Mutating a minibinder against a SnoaL-like protein

The target is a SnoaL-like domain-containing protein from Actinomadura.

Target sequence: MTAEQAVTDAYTAYWDASPRAAVLPREQGRAVLAPYSEPTHTEKLLDGAANWQRKGVEPWGRVIVHVTSVKVNGHYARVTDCQDVSHAGIARARTHQLIPGTAGSPRVEIAADMLQGADGRWRLKQKMLMGNRCEPSRS

Starting binder, the first template: MKKLVFEDDDYKVYADETEKSVLFSVENKKSGKIIYEFERKKKNVKIDEEVLELIATGIILNYLNE

Predicted complex (target, then binder):
């Protein structure tokens, strides 16, 4: 397995794990994120999840990751993702019903920094929204 | 008509609603600069104040940290 493939796999797994963590009690959510996310980033996500739990809302649907670039330099990597968020949104926690108007955009450009720990795992350190004009596939 | 729809210690989020879309703007409070803008089409769905706030918190939660 190449470093680039390992980074891609870890980045993708983070986005699968984060909505699962967001609906759990905080300590359980932290445990779900620990393999995929650096501690500081984990705590910020859990702060937001706690706020949503207090408001009675939860993640709905799924995000589809389309990694367009991975640049590895030692134990650091930069990922670019043209993410499809059009099948994800915000639901009422009680009914699991999508709140109309909360579904995301089909193209959201994200850059993410990943760090490789001493255990060999790549974890998300931080991410930033770059725009909404990107192509999800490498032709 | 730009309106503040969410604020925390680090960010303010504004929404500028037009007939067919909403433009969200995120201000970094430390720098005073708009660091991100995002347009969402309404697609014949009413977007009230609660929904605007939820969208704003989702942008911050999922895409802005540190």
């Amino acid at each position: 397995m190449t470093a680039e493939q390992a980074v891609t796999d870890a980045y993708t797994a983070y986005w699968d794990a984060s909505p699962r963590a967001a609906v759990l009690p905080r300590e359980q959510g932290r445990a779900v994120l620990a393999p995929y996310s650096e501690p500081t980033h984990t705590e910020k996500l859990l702060d937001g999840a706690a706020n949503w739990q207090r408001k009675g809302v939860e993640p709905w649907g799924r995000v589809i990751v389309h990694v367009t670039s991975v640049k590895v330099n030692g134990h650091y990597a930069r990922v670019t993702d043209c993410q499809d968020v059009s099948h994800a949104g915000i639901a009422r926690a009680r009914t699991h019903q999508l709140i109309p108007g909360t579904a995301g955009s089909p193209r959201v450009e994200i850059a993410a920094d990943m760090l490789q720990g001493a255990d060999g795992r790549w974890r998300l350190k931080q991410k930033m929204l770059m725009g909404n004009r990107c192509e999800p596939s490498r032709s | 008509m730009k309106k503040l729809v969410f604020e925390d210690d680090d960010y303010k989020v504004y929404a500028d609603e037009t007939e067919k879309s909403v433009l969200f703007s995120v201000e970094n409070k430390k720098s005073g600069k708009i660091i991100y803008e995002f347009e969402r089409k309404k697609k014949n769905v009413k977007i009230d104040e609660e929904v605007l706030e939820l969208i704003a918190t989702g942008i911050i939660l999922n895409y802005l940290n540190e």

All structures and effects below are predictions from a structural model, plausible but not verified by experiment.

The first variant combines Tyr36→Arg with Glu50→Met, and it is predicted to bind far worse. In the template, Tyr36 on strand 4 rests against the target's Leu129, and Glu50 in the helix forms a salt bridge with the target's Arg92. The mutations put a charge beside a hydrophobic residue and remove a charge from an ion pair. Either could hurt, but the variant cannot be placed reliably, so its new contacts are unknown.

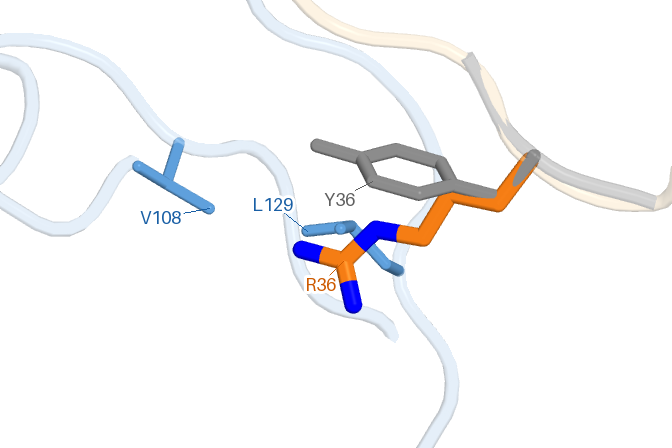
Tyr36→Arg near target Val108 and Leu129, with the variant laid onto the template's pose, the old side chain gray, the new one orange and target residues blue. Only one of the repeated predictions is pictured each time, with dashes for its possible hydrogen bonds; a bond that most other predictions lack is treated as absent in the text.

With Glu50→Asp and Glu53→Trp, computed binding goes down. Both helix glutamates form salt bridges, Glu50 with target Arg92 and Glu53 with target Lys55. Asp50 keeps the charge but is a carbon shorter and finds no lasting partner, while Trp53 lies against Lys55 without offering a countercharge. Losing both ion pairs is the likely cost.

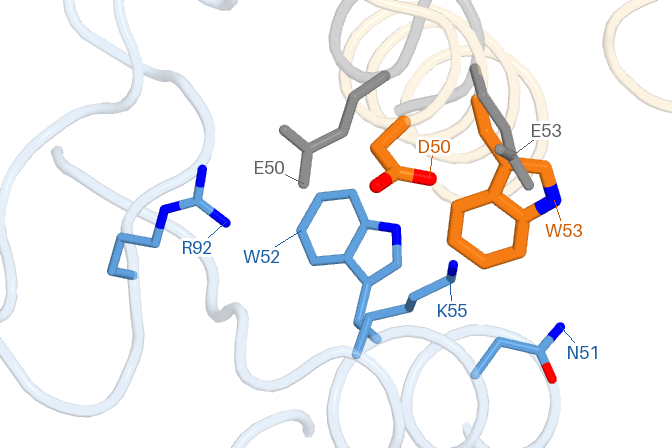
Glu53→Trp and Glu50→Asp with target Asn51, Trp52, Lys55 and Arg92.

Glu50→Tyr together with Thr57→Tyr is inferior by the score. The binder's small Thr57 hydrogen-bonds to target Trp52, and a tyrosine may be too bulky there. Tyr50 also lacks the charge to pair with target Arg92. The model settles on no dependable pose, so these remain guesses.

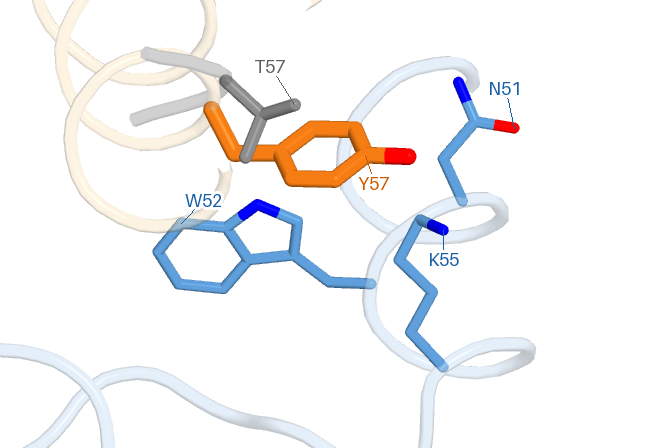
Thr57→Tyr beside target Asn51, Trp52 and Lys55.

Next come Tyr36→Phe and Leu61→Met, and the design is predicted to bind better. Phe36 still contacts target Leu129, and Met61 in the helix covers the same target Leu45, Gly48 and Trp52 as the leucine. The gains appear nearby: the binder's Phe38 reaches target Val108 and Asn132, and its Tyr63 adds a backbone-to-backbone hydrogen bond with Leu129. Flexible methionine or the loss of the hydroxyl may let the binder settle more snugly. Both mutations enter the template.

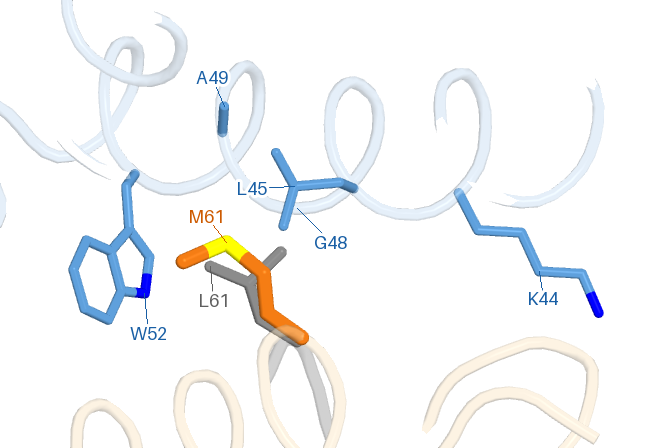
Leu61→Met among target Leu45, Gly48, Ala49 and Trp52.

Phe36→Val plus Leu54→Ala sends computed binding down. Val36 still touches target Leu129, but Ala54 in the helix gives up leucine's packing on target Val57 and makes only a backbone hydrogen bond to Trp52. The binder picks up some helix contacts, while Phe38 loses its packing and Arg40 its bond to target Gly101. Shrinking two hydrophobic side chains probably leaves the interface less well filled.

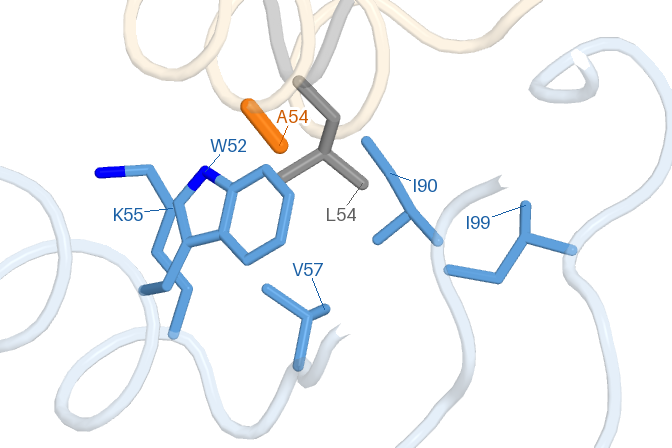
Leu54→Ala with target Trp52, Lys55, Val57, Ile90 and Ile99.

The variant with Thr57→Asn and Glu66→Asp is predicted to bind worse. Asn57 sits against target Asn51 and Trp52 but lacks threonine's hydrogen bond to the tryptophan. Residue 66, at the binder's C-terminus, only grazes the target in either form, and the binder's Phe38 slips off target Asn132. The missing hydrogen bond is the more obvious suspect.

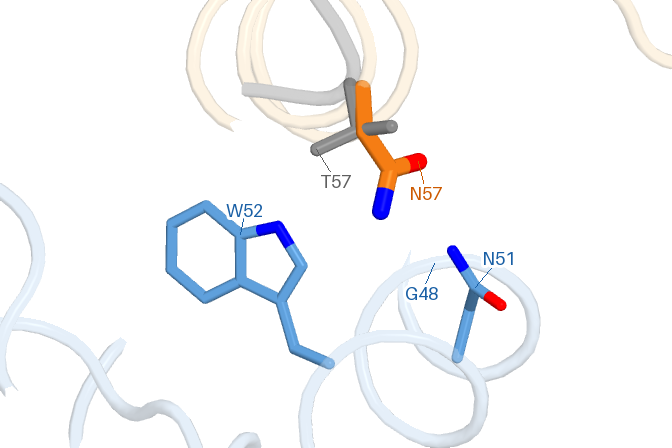
Thr57→Asn next to target Gly48, Asn51 and Trp52.

Pairing Ile55→Met with Tyr63→Phe gives a design that is inferior by the score. In the helix, Met55 keeps the contact with target Thr102 and adds Ile90. Phe63 stays on target Trp15 and Ile110 and keeps the backbone bond to Leu129, but it loses the packing on Leu129 and, having no hydroxyl, the hydrogen bond to Gln83. This largely hydrophobic site has a polar partner within it, which may be why tyrosine suits it.

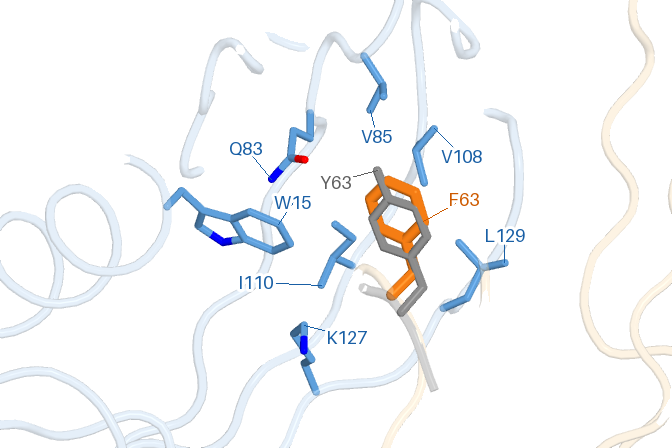
Tyr63→Phe among target Trp15, Gln83, Ile110 and Leu129.

For Glu53→Asp with Ile55→Pro, computed binding goes down sharply. The original residues pair with target Lys55 and lean on target Thr102, respectively, and the variant yields no trustworthy complex. Proline cannot donate a backbone hydrogen bond, so it plausibly disrupts the helix, and the shorter aspartate may also fall short of the lysine.

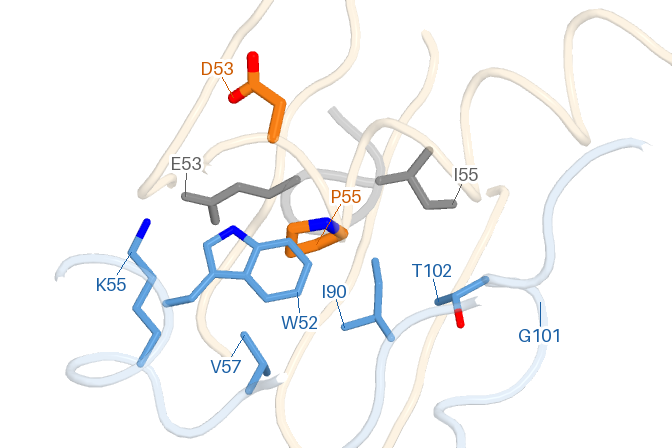
Ile55→Pro and Glu53→Asp near target Trp52, Lys55, Val57 and Thr102.

Phe36→Tyr and Arg40→Lys leave computed binding about level. Tyr36 contacts target Leu129 as before, although the binder's Phe38 loses its packing. Arg40, on strand 4, hydrogen-bonds to the target's loop backbone at Gly101, Thr102 and Ala103. Lys40 keeps the bonds to Gly101 and Ala103 and also packs against Gly101, suggesting that either long, positive side chain can serve this loop. The template stays as it is.

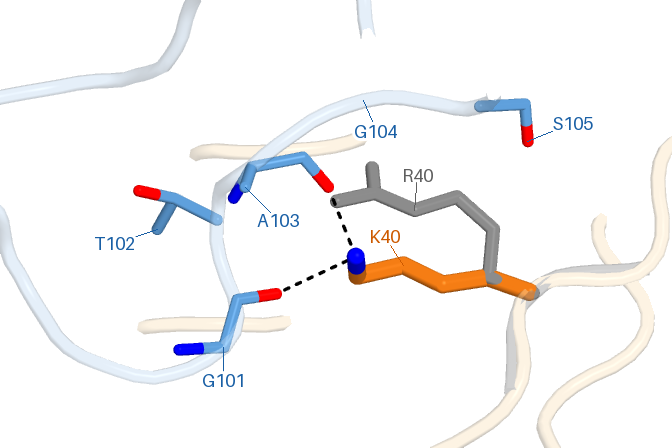
Arg40→Lys at the target loop from Gly101 to Ser105.

With Phe36→Trp and Ile47→Pro, the variant is neither superior nor inferior by the score. Trp36 takes over the contact with target Leu129, and the binder's Phe38 leaves target Asn132. Ile47, in the loop before the helix, only brushes target Gly101, so little is lost when Pro47 makes no lasting contact. Neither mutation is kept.

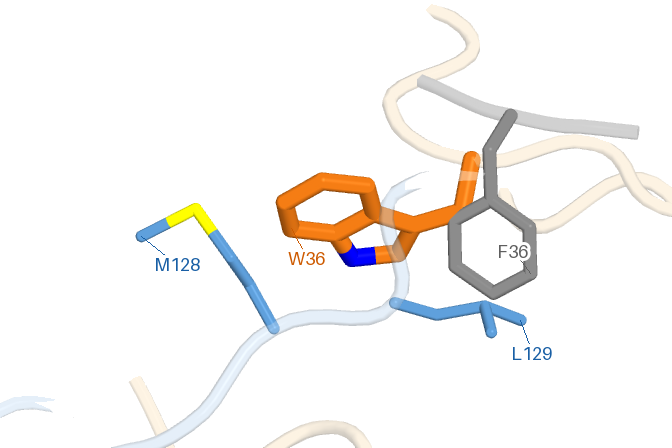
Phe36→Trp beside target Met128 and Leu129.

Phe36→Trp returns, now with Ile47→Asp, and this design is predicted to bind worse. Trp36 touches target Met130 as well as Leu129, while Asp47 has no stable partner. Only position 47 differs from the previous variant, which points to the aspartate. The contacts do not show why, though it does add charge close to the binder's already acidic Asp48, Glu49 and Glu50.

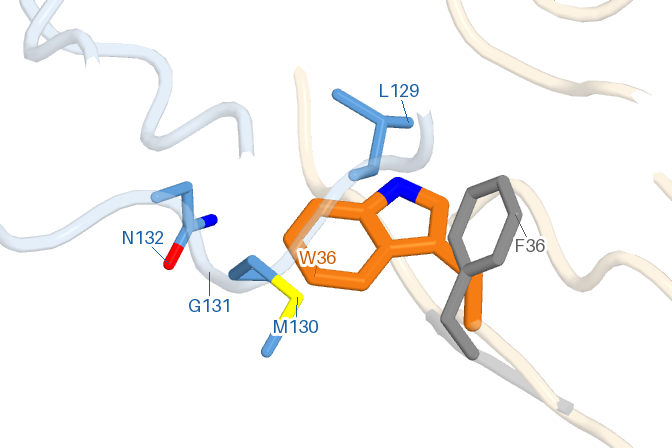
Phe36→Trp with target Leu129, Met130, Gly131 and Asn132.

Computed binding goes down when Arg40→Leu is combined with Asn62→Lys. Leu40 touches target Gly104, but its side chain cannot hydrogen-bond to the loop backbone. Lys62, late in the helix, keeps the backbone bond to target Lys127 and loses asparagine's packing on Trp15. The binder's Tyr63 also loses its backbone bond to target Leu129, so both ends of the interface probably suffer.

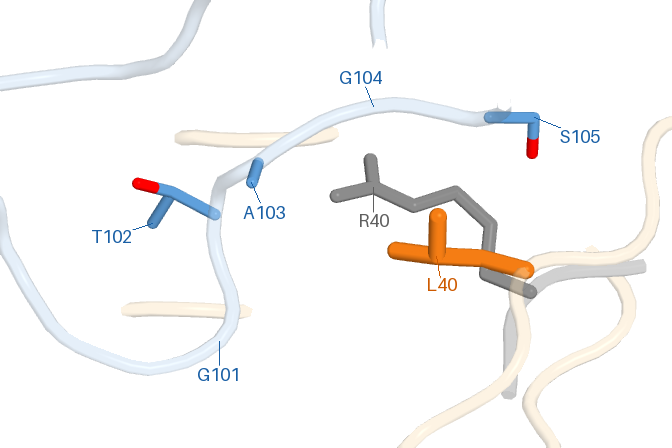
Arg40→Leu facing target Gly101 through Ser105.

Thr57→Ser with Leu64→Phe is superior by the score. Ser57 preserves the hydrogen bond to target Trp52, so threonine's methyl group seems dispensable. In the binder's tail, Leu64 only skims target Lys127, whereas Phe64 packs against Leu129. The binder's Phe36 and Leu54 gain contacts with target Gly131 and Lys55, while Phe38 loses its own. The extra hydrophobic contact may help, but the two effects cannot be separated. This becomes the template.

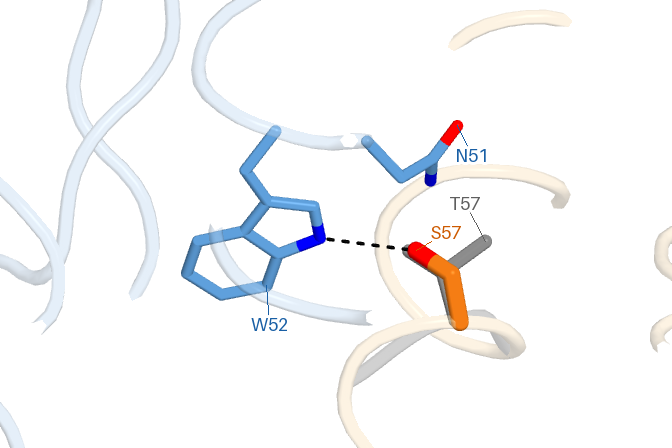
Thr57→Ser beside target Asn51 and Trp52.

A variant carrying Arg40→Pro and Phe64→Thr is predicted to bind worse. Pro40 gives up the hydrogen bonds to target Thr102 and Ala103 and hardly reaches Ser105. Thr64 leaves target Leu129 for a faint touch on Lys127, and the binder's Asn65 comes away from target His41. Proline is also a poor fit for most strands, which could add to the damage.

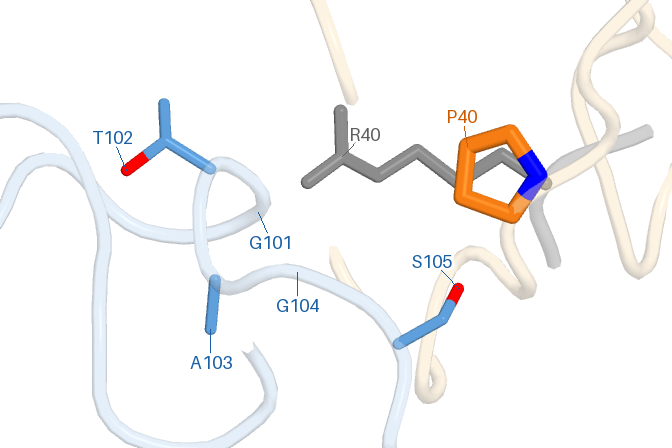
Arg40→Pro opposite target Gly101 through Ser105.

Glu37→Leu and Phe38→Lys, neighbors on strand 4, make computed binding go up. Glu37 has no regular partner, but Leu37 packs on target Leu129. Phe38 by now only grazes target Asn132, whereas Lys38 forms a backbone hydrogen bond with it. The binder's Ile35 also meets Leu129 and its Glu39 bonds to the backbone of target Ser105, while Phe36 loses its packing and Arg40 its bond to Thr102. The strand seems to have repositioned, presenting residues 35 and 37 to the hydrophobic surface in place of 36. Both mutations are carried forward.

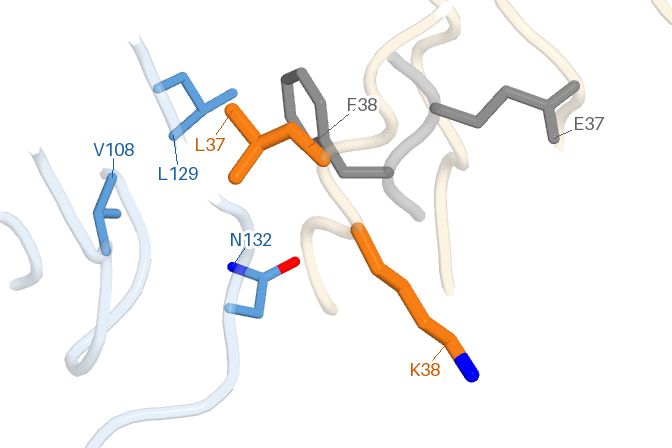
Phe38→Lys and Glu37→Leu with target Val108, Leu129 and Asn132.

The combination of Asn28→Ser and Phe64→Thr is inferior by the score. Residue 28, on strand 3, has no steady contact with the target in either form. Thr64 gives up phenylalanine's packing on target Met128 and Leu129. The binder's Ile35 and Leu37 also leave Leu129, and Lys38 trades its bond to Asn132 for packing on Leu129. The strand's new arrangement appears to come undone, and either mutation could be responsible.

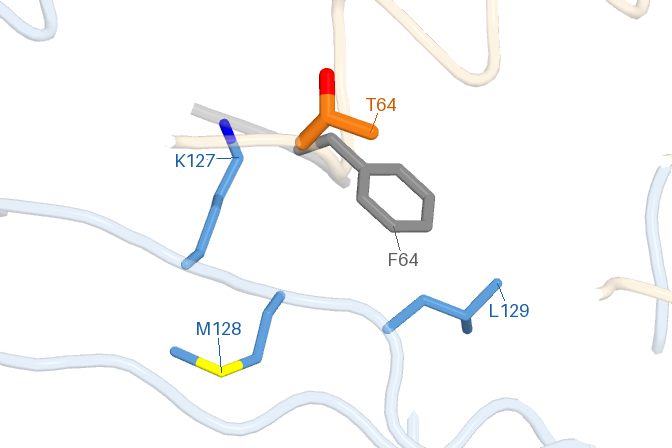
Phe64→Thr near target Lys127, Met128 and Leu129.

With Ile35→Val, Glu39→Asn and Phe64→Thr together, the design is predicted to bind better. Val35 on strand 4 contacts target Met130 as well as Leu129. Asn39, however, loses glutamate's packing on target Gly104 and its bond to Ser105, Thr64 only brushes target Lys127 through Leu129, and the binder's Asn65 leaves target His41. The contacts do not account well for the gain, although valine may seat the strand better. Evidently position 64 need not be aromatic in this setting. All three mutations join the template.

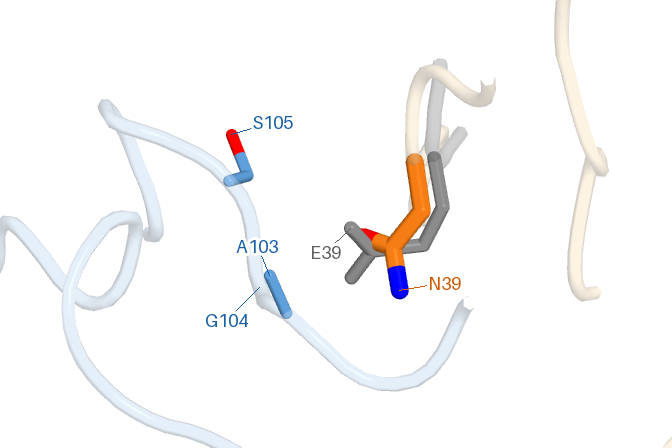
Glu39→Asn beside target Ala103, Gly104 and Ser105.

Asn65→Val and Glu66→Lys, both in the tail, leave computed binding essentially unchanged. Val65 loses asparagine's packing on target Lys44 and its hydrogen bonds to the Lys127 backbone. Lys66 stays on target Met128 and adds a hydrogen bond to Gln126. The binder's Thr64 takes up a backbone bond with Lys127, and Tyr63 swaps its bond to Leu129 for one to Gln83. Gains and losses appear to cancel, and the template is retained.

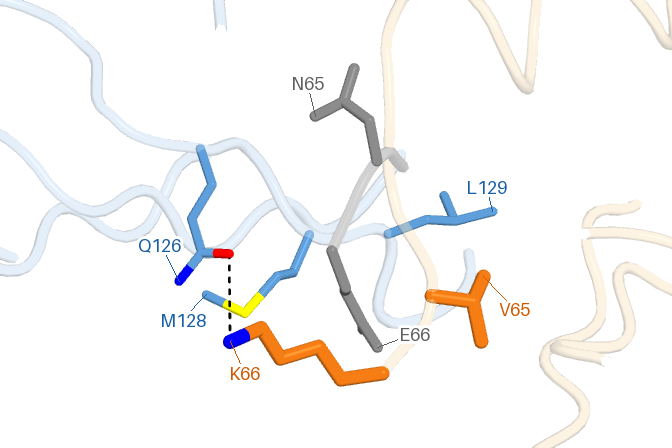
Asn65→Val and Glu66→Lys near target Gln126, Met128 and Leu129, with the old binder laid onto the new pose.

The best design is therefore the template that took in Ile35→Val, Glu39→Asn and Phe64→Thr, and it also carries Phe36, Leu37, Lys38, Ser57 and Met61. It is predicted to bind far better than the start, with a confidently modelled interface.

Final sequence: MKKLVFEDDDYKVYADETEKSVLFSVENKKSGKIVFLKNRKKKNVKIDEEVLELIASGIIMNYTNE

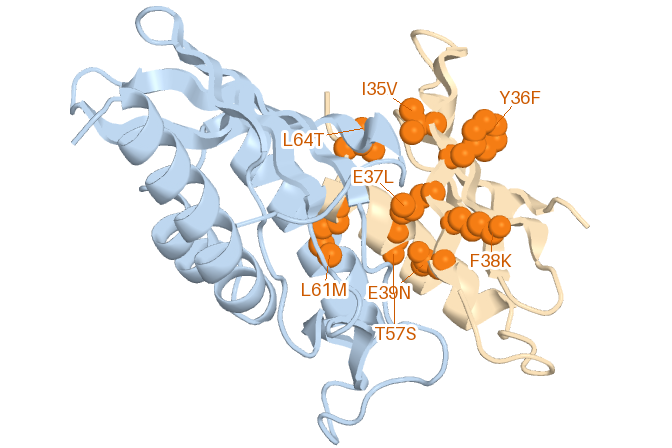
The final complex, with the target pale blue, the binder pale orange and side chains that differ from the start as orange spheres.

The predictions favor a binder that surrounds the target's Leu129 with hydrophobic side chains, here Val35, Leu37 and Tyr63. Tyr63 also covers target Trp15, Val108 and Ile110, and tyrosine looks the safer choice there, although its bond to Gln83 comes and goes. Backbone hydrogen bonds tie binder residues 38, 63 and 65 to target Asn132, Leu129 and Lys127, while the tail side chains have some freedom.

Along the helix, the predictions favor Met61 against target Leu45, Gly48, Ala49 and Trp52, a small hydroxyl side chain at 57 to bond with Trp52, and Glu53 opposite target Lys55. The binder's Val51, Leu54 and Ile55 supply hydrophobic packing on target Ile99, Val57 and Thr102, respectively. Glu50 and a long, positive residue at 40 are worth keeping, though neither makes a steady contact in the final model.

The things to avoid, with the caveat that mutations were never tested singly, are proline at 55 or 40, leucine at 40, arginine at 36, aspartate at 47, alanine at 54, tyrosine or asparagine at 57, and replacing the glutamates at 50 and 53.